# Ranking antibody Fv variants against a YwpF-like protein

The site on this YwpF-like protein from Bacillales posed a problem of mixed chemistry. Its strands carried aliphatic side chains among acidic and basic ones, so a binder had to cover nonpolar surface while accommodating charges that are costly to remove from water. All structures and binding outcomes described here were computed, not measured.

Target sequence: MKTFKLISLQVVEEDGLKEIALDDGLIINKEDEYSNWLIEAYTDKSYTRYFSDALDQQKELVVQAVITKKENDPAAFVTRVSSIKELENHISVLLEGSLKRTKSDYAELLLDSLLQSGMEGDVLLNEFKTKMKSKPGLAAVKK

Starting Fv: VH: QVQLQESGPGLVKPSETLSLTCTVSGFSVGDAYSHWVRQAPGKGLEWLGVILLRGITVYNTPFTSRLTISVDTSKNQFSLKLSSVTAADTAVYYCARADFSVIDHWGQGTLVTVSS VL: EIVLTQSPDFQSVTPKEKVTITCRASQSVGRQLHWYQQKPDQSPKLLIKHATELHSGIPSRFSGSGSGTDFTLTINSLEAEDAATYYCQQNRGSSDTFGQGTKLEIK

Modelled complex:
Amino acid sequence: MKTFKLISLQVVEEDGLKEIALDDGLIINKEDEYSNWLIEAYTDKSYTRYFSDALDQQKELVVQAVITKKENDPAAFVTRVSSIKELENHISVLLEGSLKRTKSDYAELLLDSLLQSGMEGDVLLNEFKTKMKSKPGLAAVKK
Amino acid sequence: QVQLQESGPGLVKPSETLSLTCTVSGFSVGDAYSHWVRQAPGKGLEWLGVILLRGITVYNTPFTSRLTISVDTSKNQFSLKLSSVTAADTAVYYCARADFSVIDHWGQGTLVTVSS
Amino acid sequence: EIVLTQSPDFQSVTPKEKVTITCRASQSVGRQLHWYQQKPDQSPKLLIKHATELHSGIPSRFSGSGSGTDFTLTINSLEAEDAATYYCQQNRGSSDTFGQGTKLEIK
């Protein structure tokens, strides 16, 4: 089991990325046979309804997390809310899930998004090269 | 193999502080939520509190003024202190581990009797 | 505080019978409801997590159902070793709470 500092967390939604303002966070690789990951997000109480609705509906949340250092590339995870603990002025939200593997998965999603936006030829290639460097959120390119 | 073991005095005088230690093995105390639960003789289970991964504590409301839960990662231990005890605090005290969501391992329990 | 009320408090049962224990929460806990078994002079043992998930190593005669406020633990064919006190527990609220317990005895 390996524990890392969670620097930032964003939920991939249809119309873009939802930033989750963290007061603190951890991300844990359980290193089990199913390659399970845990994300603990310590957030303001205002997020209670959002995560409670996701938990009650057993909703899949695709999230992006920056781990250990703010300079690191975001990693994507396919998760579900497993629990919410209400604290005095905050909540602790647990997300369970798996790493969304891949350089090629991201590249394919990025390419698909750019094609759906109507890009072609040299414009497509240049924008693809630029965004492979910056690696914007999957929701921003998914459309 | 995950194990938890309570230790501390079995007898505490009224108005004094009850102090227990839980020694854990098979996992790091820093990688799980650590709980204290008690059970008065012949009664049900009563949750006391939890310490989260970054030392954030949540106490059951009746105990907020008397209860302290702390962790010592270097010794792989977490602790309970309950101040100003009375006979009503006589119980078996359990330490427990939650895999962040659900308590899945319990210590064997230790009886603490509050008596003059 | 979320109060959990179990029913019945006590039941005397015959081996091989189906046993049903209920737990009602004073407000919704979603699926954050768990079941424990405690045999005399022993620590509690996790049976069911998240209302319906059988914990590893627990016999398949145990099952859980429900969500929100109404939950059920079922033992489909009671065995003598199942004589114990059963507790529900929620961890949705700021404080965790346990039900008052249901004691099963063998006739």

HC and LC mark the binder's heavy and light chains, and residues without a chain label belong to the target. Numbering is sequential along each chain and follows no antibody scheme. Each trial was made from, and compared with, the best design so far, called the incumbent.

## 1. HC Y33R, HC L52I, HC L53Y and LC S94W

For this four-edit variant, predicted affinity declined sharply, and the starting design remained the incumbent. HC Y33 had hydrogen-bonded to E40, and HC L53 had rested against L26 and E40, while HC L52 and LC S94 only grazed the target. The variant could not be placed reliably, and no single edit could be blamed.

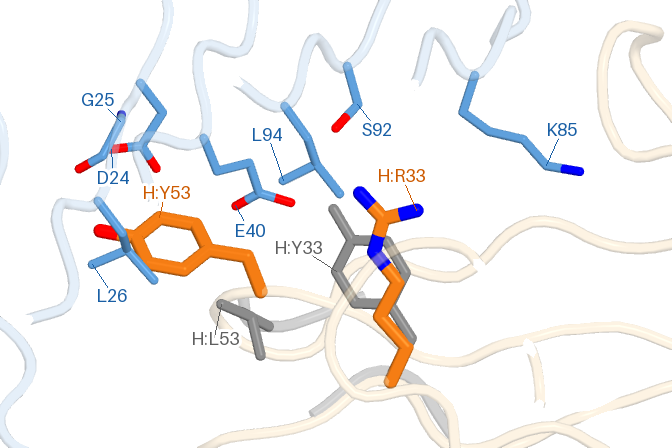
HC Y33R and HC L53Y are overlaid on the earlier pose near L26 and E40, with old side chains gray, new ones orange and target residues blue. Only one of the repeated predictions is pictured each time, with dashes for its possible hydrogen bonds; the text counts only contacts that most of the models share.

## 2. LC S95D

LC S95D probably left the modelled binder holding the target about as tightly, and it was not kept. The serine had brushed K85, but the aspartate found no steady partner. A nearby lysine was thus no guarantee of a salt bridge.

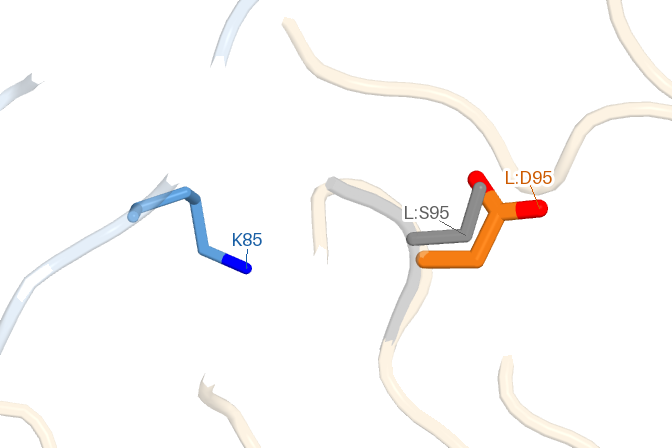
LC S95D is shown with K85.

## 3. HC S101T

The HC S101T variant was expected to bind more weakly than the incumbent and was set aside. The serine had lightly touched S82, S83 and L94, whereas threonine gave no dependable pose. Its extra methyl group may have been hard to accommodate, although such faint contacts did not establish a cause.

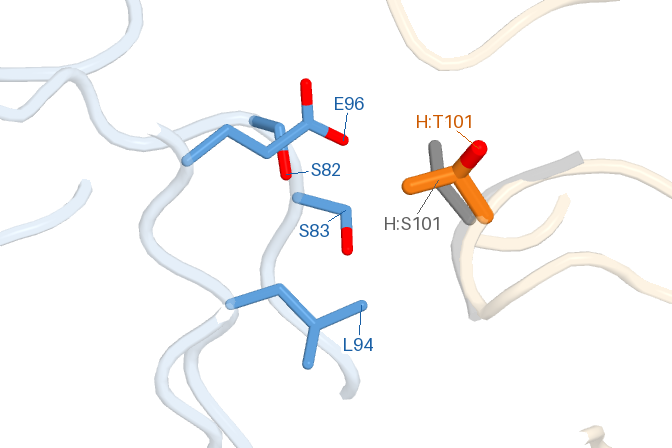
HC S101T is shown with S82, S83, L94 and E96.

## 4. HC D31S

For the HC D31S variant, predicted affinity improved greatly, making it the incumbent. Serine kept the contact with M1 but gave up the aspartate's hydrogen bond to T3. Elsewhere, HC R54 gained a backbone hydrogen bond to E40, HC F100 exchanged I28 for N36 and E96, and HC L53 lost its packing against L26. Removing a charge that had no salt-bridge partner may have eased desolvation and let the loops settle differently.

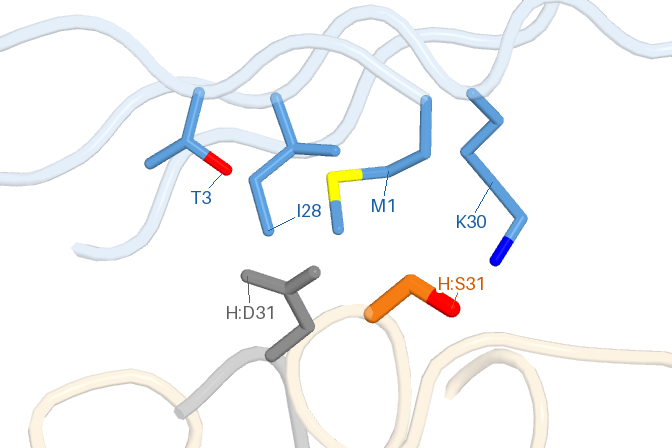
HC D31S is shown with M1, T3, I28 and K30.

## 5. HC S101D

In the model, HC S101D probably left the binder attached less tightly, and it was not retained. In the incumbent, the serine now hydrogen-bonded to both the side chain and the backbone of S82. Aspartate lay against S83 and L94 instead, plausibly because it lacked the hydroxyl donor for those bonds.

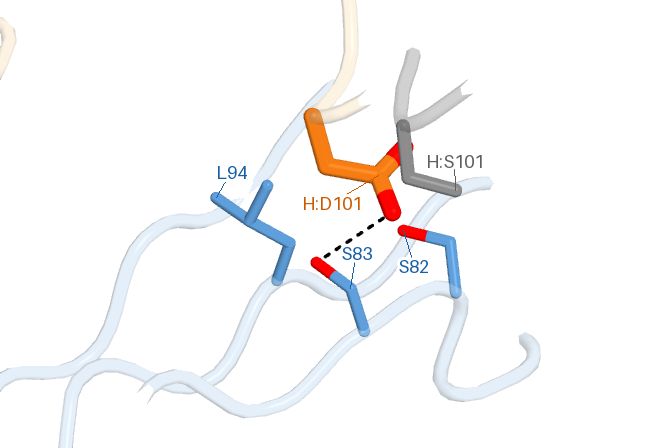
HC S101D is shown with S82, S83 and L94.

## 6. LC R92N

The LC R92N variant was predicted to bind far more weakly than the incumbent, which stood. Arginine had formed a salt bridge with D56 on the target's helix, and no trustworthy pose emerged without it. The shorter, neutral asparagine presumably could supply neither the reach nor the charge.

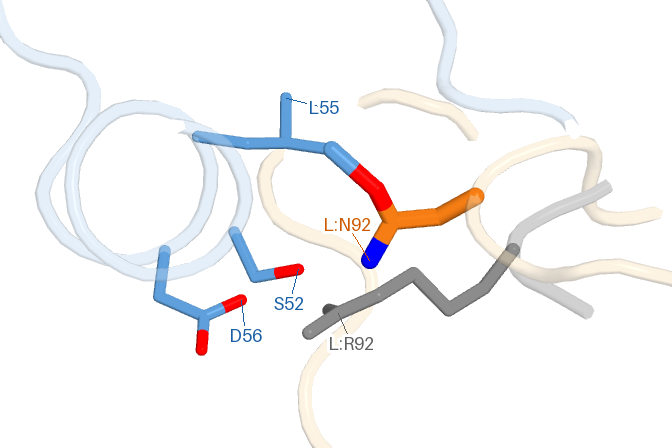
LC R92N is shown with S52, L55 and D56.

## 7. HC G30S, HC R54T, HC T57P and HC S101D

With these four edits, computed affinity improved, and all were carried forward. HC T54 lost the arginine's salt bridge to D24 and its contacts with L26 and Y42, but added packing and another hydrogen bond at E40. HC S30 only skimmed the target, HC P57 made no steady contact, and HC D101 traded the bonds to S82 for contact with S83. Elsewhere, HC V58 met L87, and LC R92 settled against I84 and E86. This trial alone could not assign credit, and the group included an edit that had been unfavorable by itself.

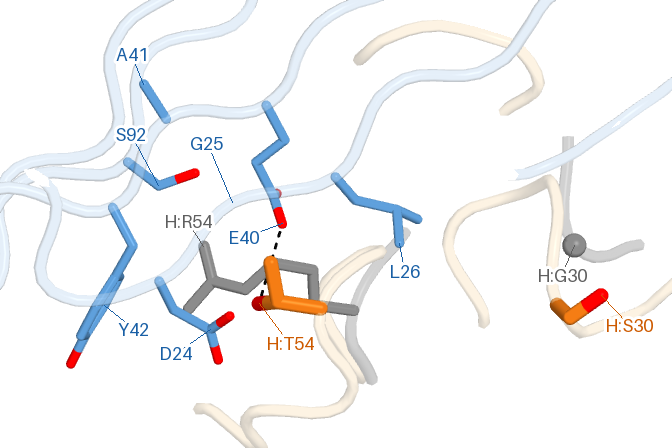
HC R54T and HC G30S are shown with D24, G25, L26, E40 and Y42.

## 8. LC R92N

On the new background, LC R92N probably left the modelled binder gripping far less tightly, and it was again discarded. Here the arginine had hydrogen-bonded to S52, lain against I84 and engaged E86 through both a salt bridge and a backbone hydrogen bond. Asparagine again gave no reliable pose. The acidic partner differed between backgrounds, but both seemed to favor a long cationic side chain.

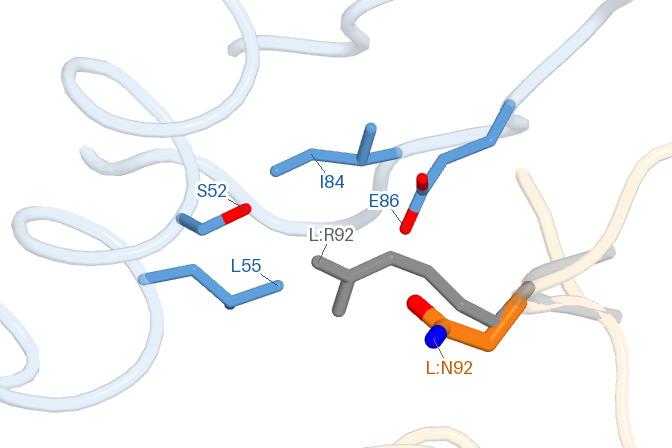
LC R92N is overlaid on the earlier pose with S52, L55, I84 and E86.

## 9. HC S30F

The HC S30F variant was expected to bind on par with the incumbent and was not adopted. Serine had made glancing contact with T3 and L26, while phenylalanine packed against T3. The position apparently had room for a ring but gained little from it.

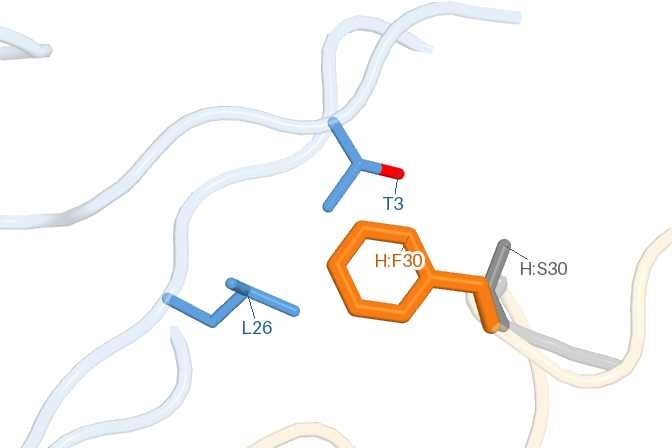
HC S30F is shown with T3 and L26.

## 10. HC D101R

For the HC D101R variant, predicted affinity fell steeply, so aspartate stayed. The aspartate had rested on S83. With arginine, the binder took a different pose that put the new positive charge near K5. The long side chain may have fitted the original arrangement poorly, and the alternative brought like charges together.

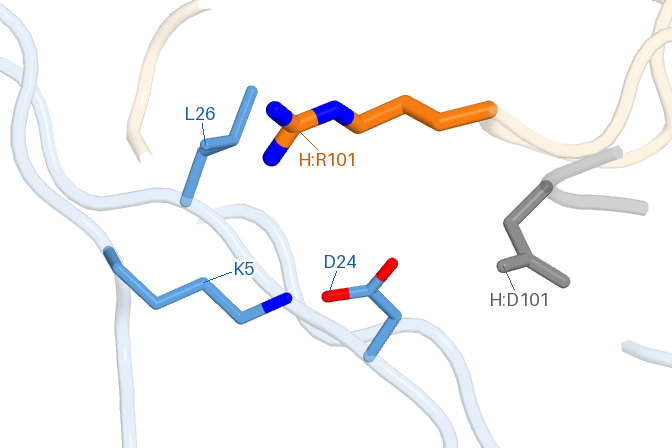
HC D101R is shown with K5, D24 and L26, with the earlier binder overlaid on the variant's pose.

## 11. HC T54R

HC T54R probably loosened the computed binding, and threonine was retained. The restored arginine formed salt bridges with D24 and E40 and touched Y42, but lost the threonine's packing against G25 and E40. HC L53 also lost a backbone hydrogen bond to E40, and HC I56 parted from Y42. This reversal isolated one edit from trial 7 and suggested that close fit mattered more here than charge pairing.

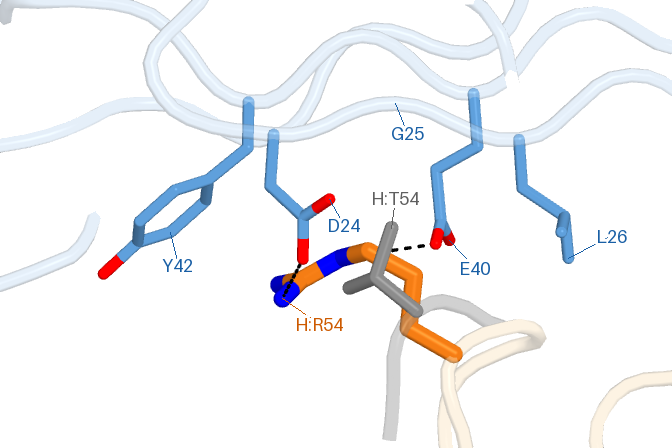
HC T54R is shown with D24, G25, E40 and Y42.

## 12. HC S30Q, HC L52G, HC T54Y and LC Q32M

This variant was predicted to show far weaker binding than the incumbent, and none of its edits was kept. HC S30 had been marginal, but HC L52 had contacted Y42, and HC T54 had engaged D24, G25 and E40. LC Q32 had sat against L55, S83 and I84, making a hydrogen bond to the I84 backbone that a methionine side chain was unlikely to replace. No credible pose was obtained, and the four effects could not be separated.

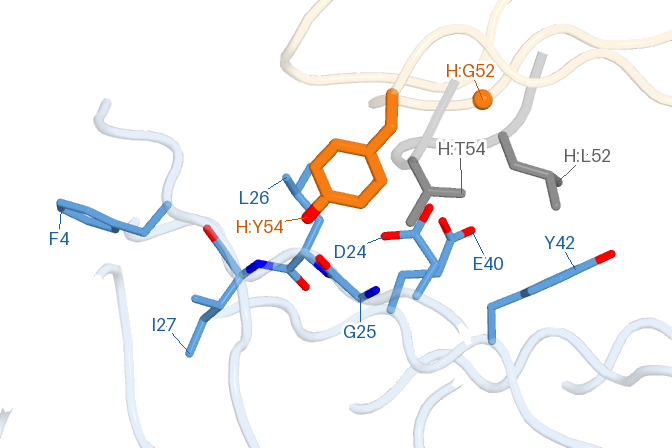
HC T54Y and HC L52G are overlaid on the earlier pose with D24, G25, E40 and Y42.

## 13. HC T54I

For the HC T54I variant, modelled affinity improved, and it became the incumbent. Isoleucine preserved the packing against D24, G25 and E40 and the backbone hydrogen bond to E40. It gave up the threonine's hydroxyl bond and reached Y42. A slightly larger, still β-branched side chain seemed to gain more from nonpolar contact than it lost in hydrogen bonding.

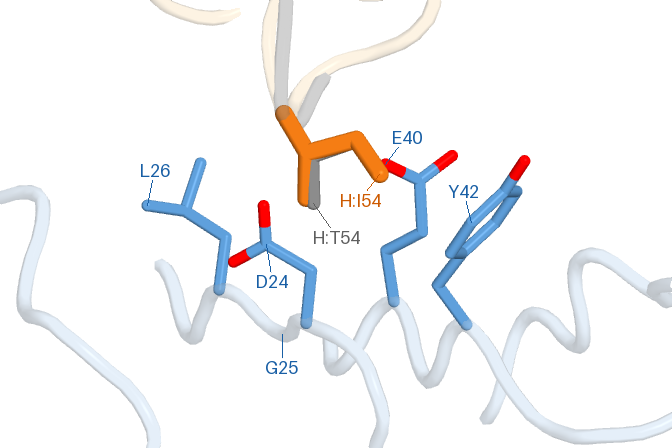
HC T54I is shown with D24, G25, E40 and Y42.

## 14. LC D96W

LC D96W probably left the binder much less tightly bound in the prediction, and it was rejected. The aspartate had formed a salt bridge with K85, whereas the tryptophan variant had no well-defined pose. Lost charge pairing, added bulk or both could have been responsible.

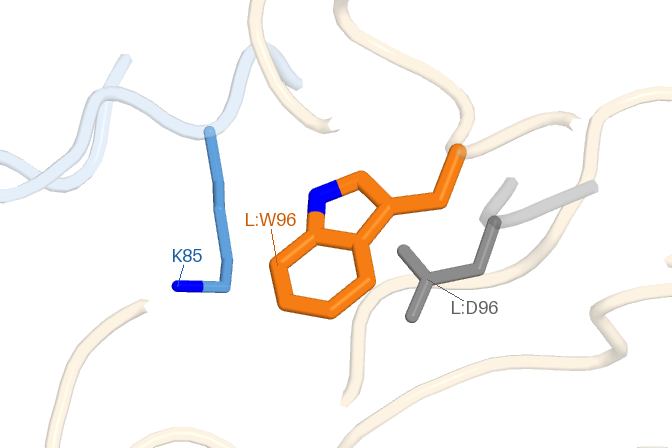
LC D96W is shown with K85.

## 15. HC L53D

The HC L53D variant was expected to bind far more weakly, leaving the incumbent unchanged. Leucine had lain against I28 and E40, with a backbone hydrogen bond to the latter. Aspartate hydrogen-bonded to Y42 but brought its negative charge close to E40. Although some contacts formed elsewhere, HC S31, HC Y33 and HC I54 lost their packing against M1, E40 and G25, respectively. Repulsion and the loss of nonpolar contact were the likely causes.

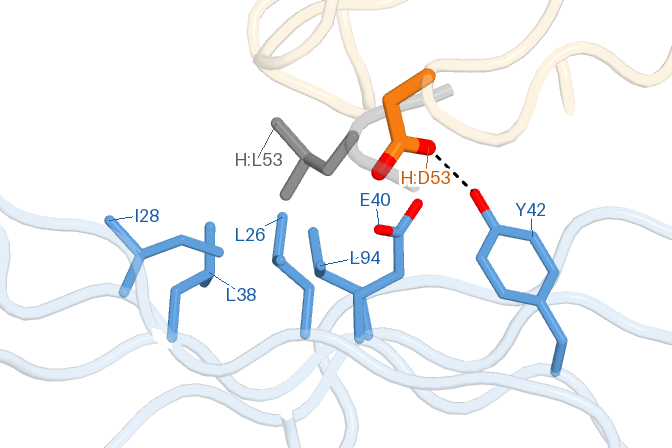
HC L53D is shown with L26, I28, E40 and Y42.

## The highest-ranked design and the preferences of the site

The best design overall came from trial 13: VH: QVQLQESGPGLVKPSETLSLTCTVSGFSVSSAYSHWVRQAPGKGLEWLGVILLIGIPVYNTPFTSRLTISVDTSKNQFSLKLSSVTAADTAVYYCARADFDVIDHWGQGTLVTVSS VL: EIVLTQSPDFQSVTPKEKVTITCRASQSVGRQLHWYQQKPDQSPKLLIKHATELHSGIPSRFSGSGSGTDFTLTINSLEAEDAATYYCQQNRGSSDTFGQGTKLEIK

It differed from the start by HC G30S, HC D31S, HC R54I, HC T57P and HC S101D. Its interface was modelled with confidence, and its predicted binding was far stronger than that of the start.

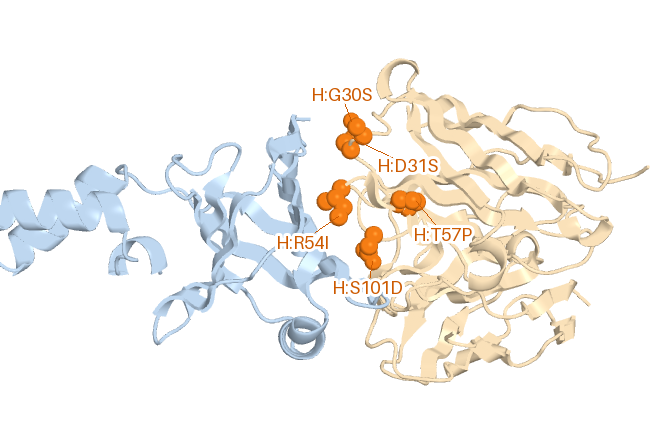
The final complex is shown with the target pale blue, the binder pale orange and the side chains that differ from the start as orange spheres.

On the heavy chain, the predictions favored uncharged side chains around E40: HC Y33 as a hydrogen-bond partner, HC L53 against I28, and a branched aliphatic residue at HC position 54, where isoleucine outranked threonine and threonine outranked arginine. Small, neutral HC S31 was preferred to aspartate beside M1. HC F100 against L38 and E96, and HC D99 paired with K30, also formed part of the interface, though neither was varied. On the light chain, the predictions favored complementary charges, with LC R92 reaching an acidic residue and LC D96 pairing with K85. LC Q32 bonded to the I84 backbone but was never edited alone.

The predictions disfavored an acid at HC position 53, the loss of either light-chain salt bridge, and arginine at HC position 101, where even threonine and aspartate ranked below serine as single edits. Extra bulk at HC position 30 and extra charge at LC position 95 brought no clear predicted benefit.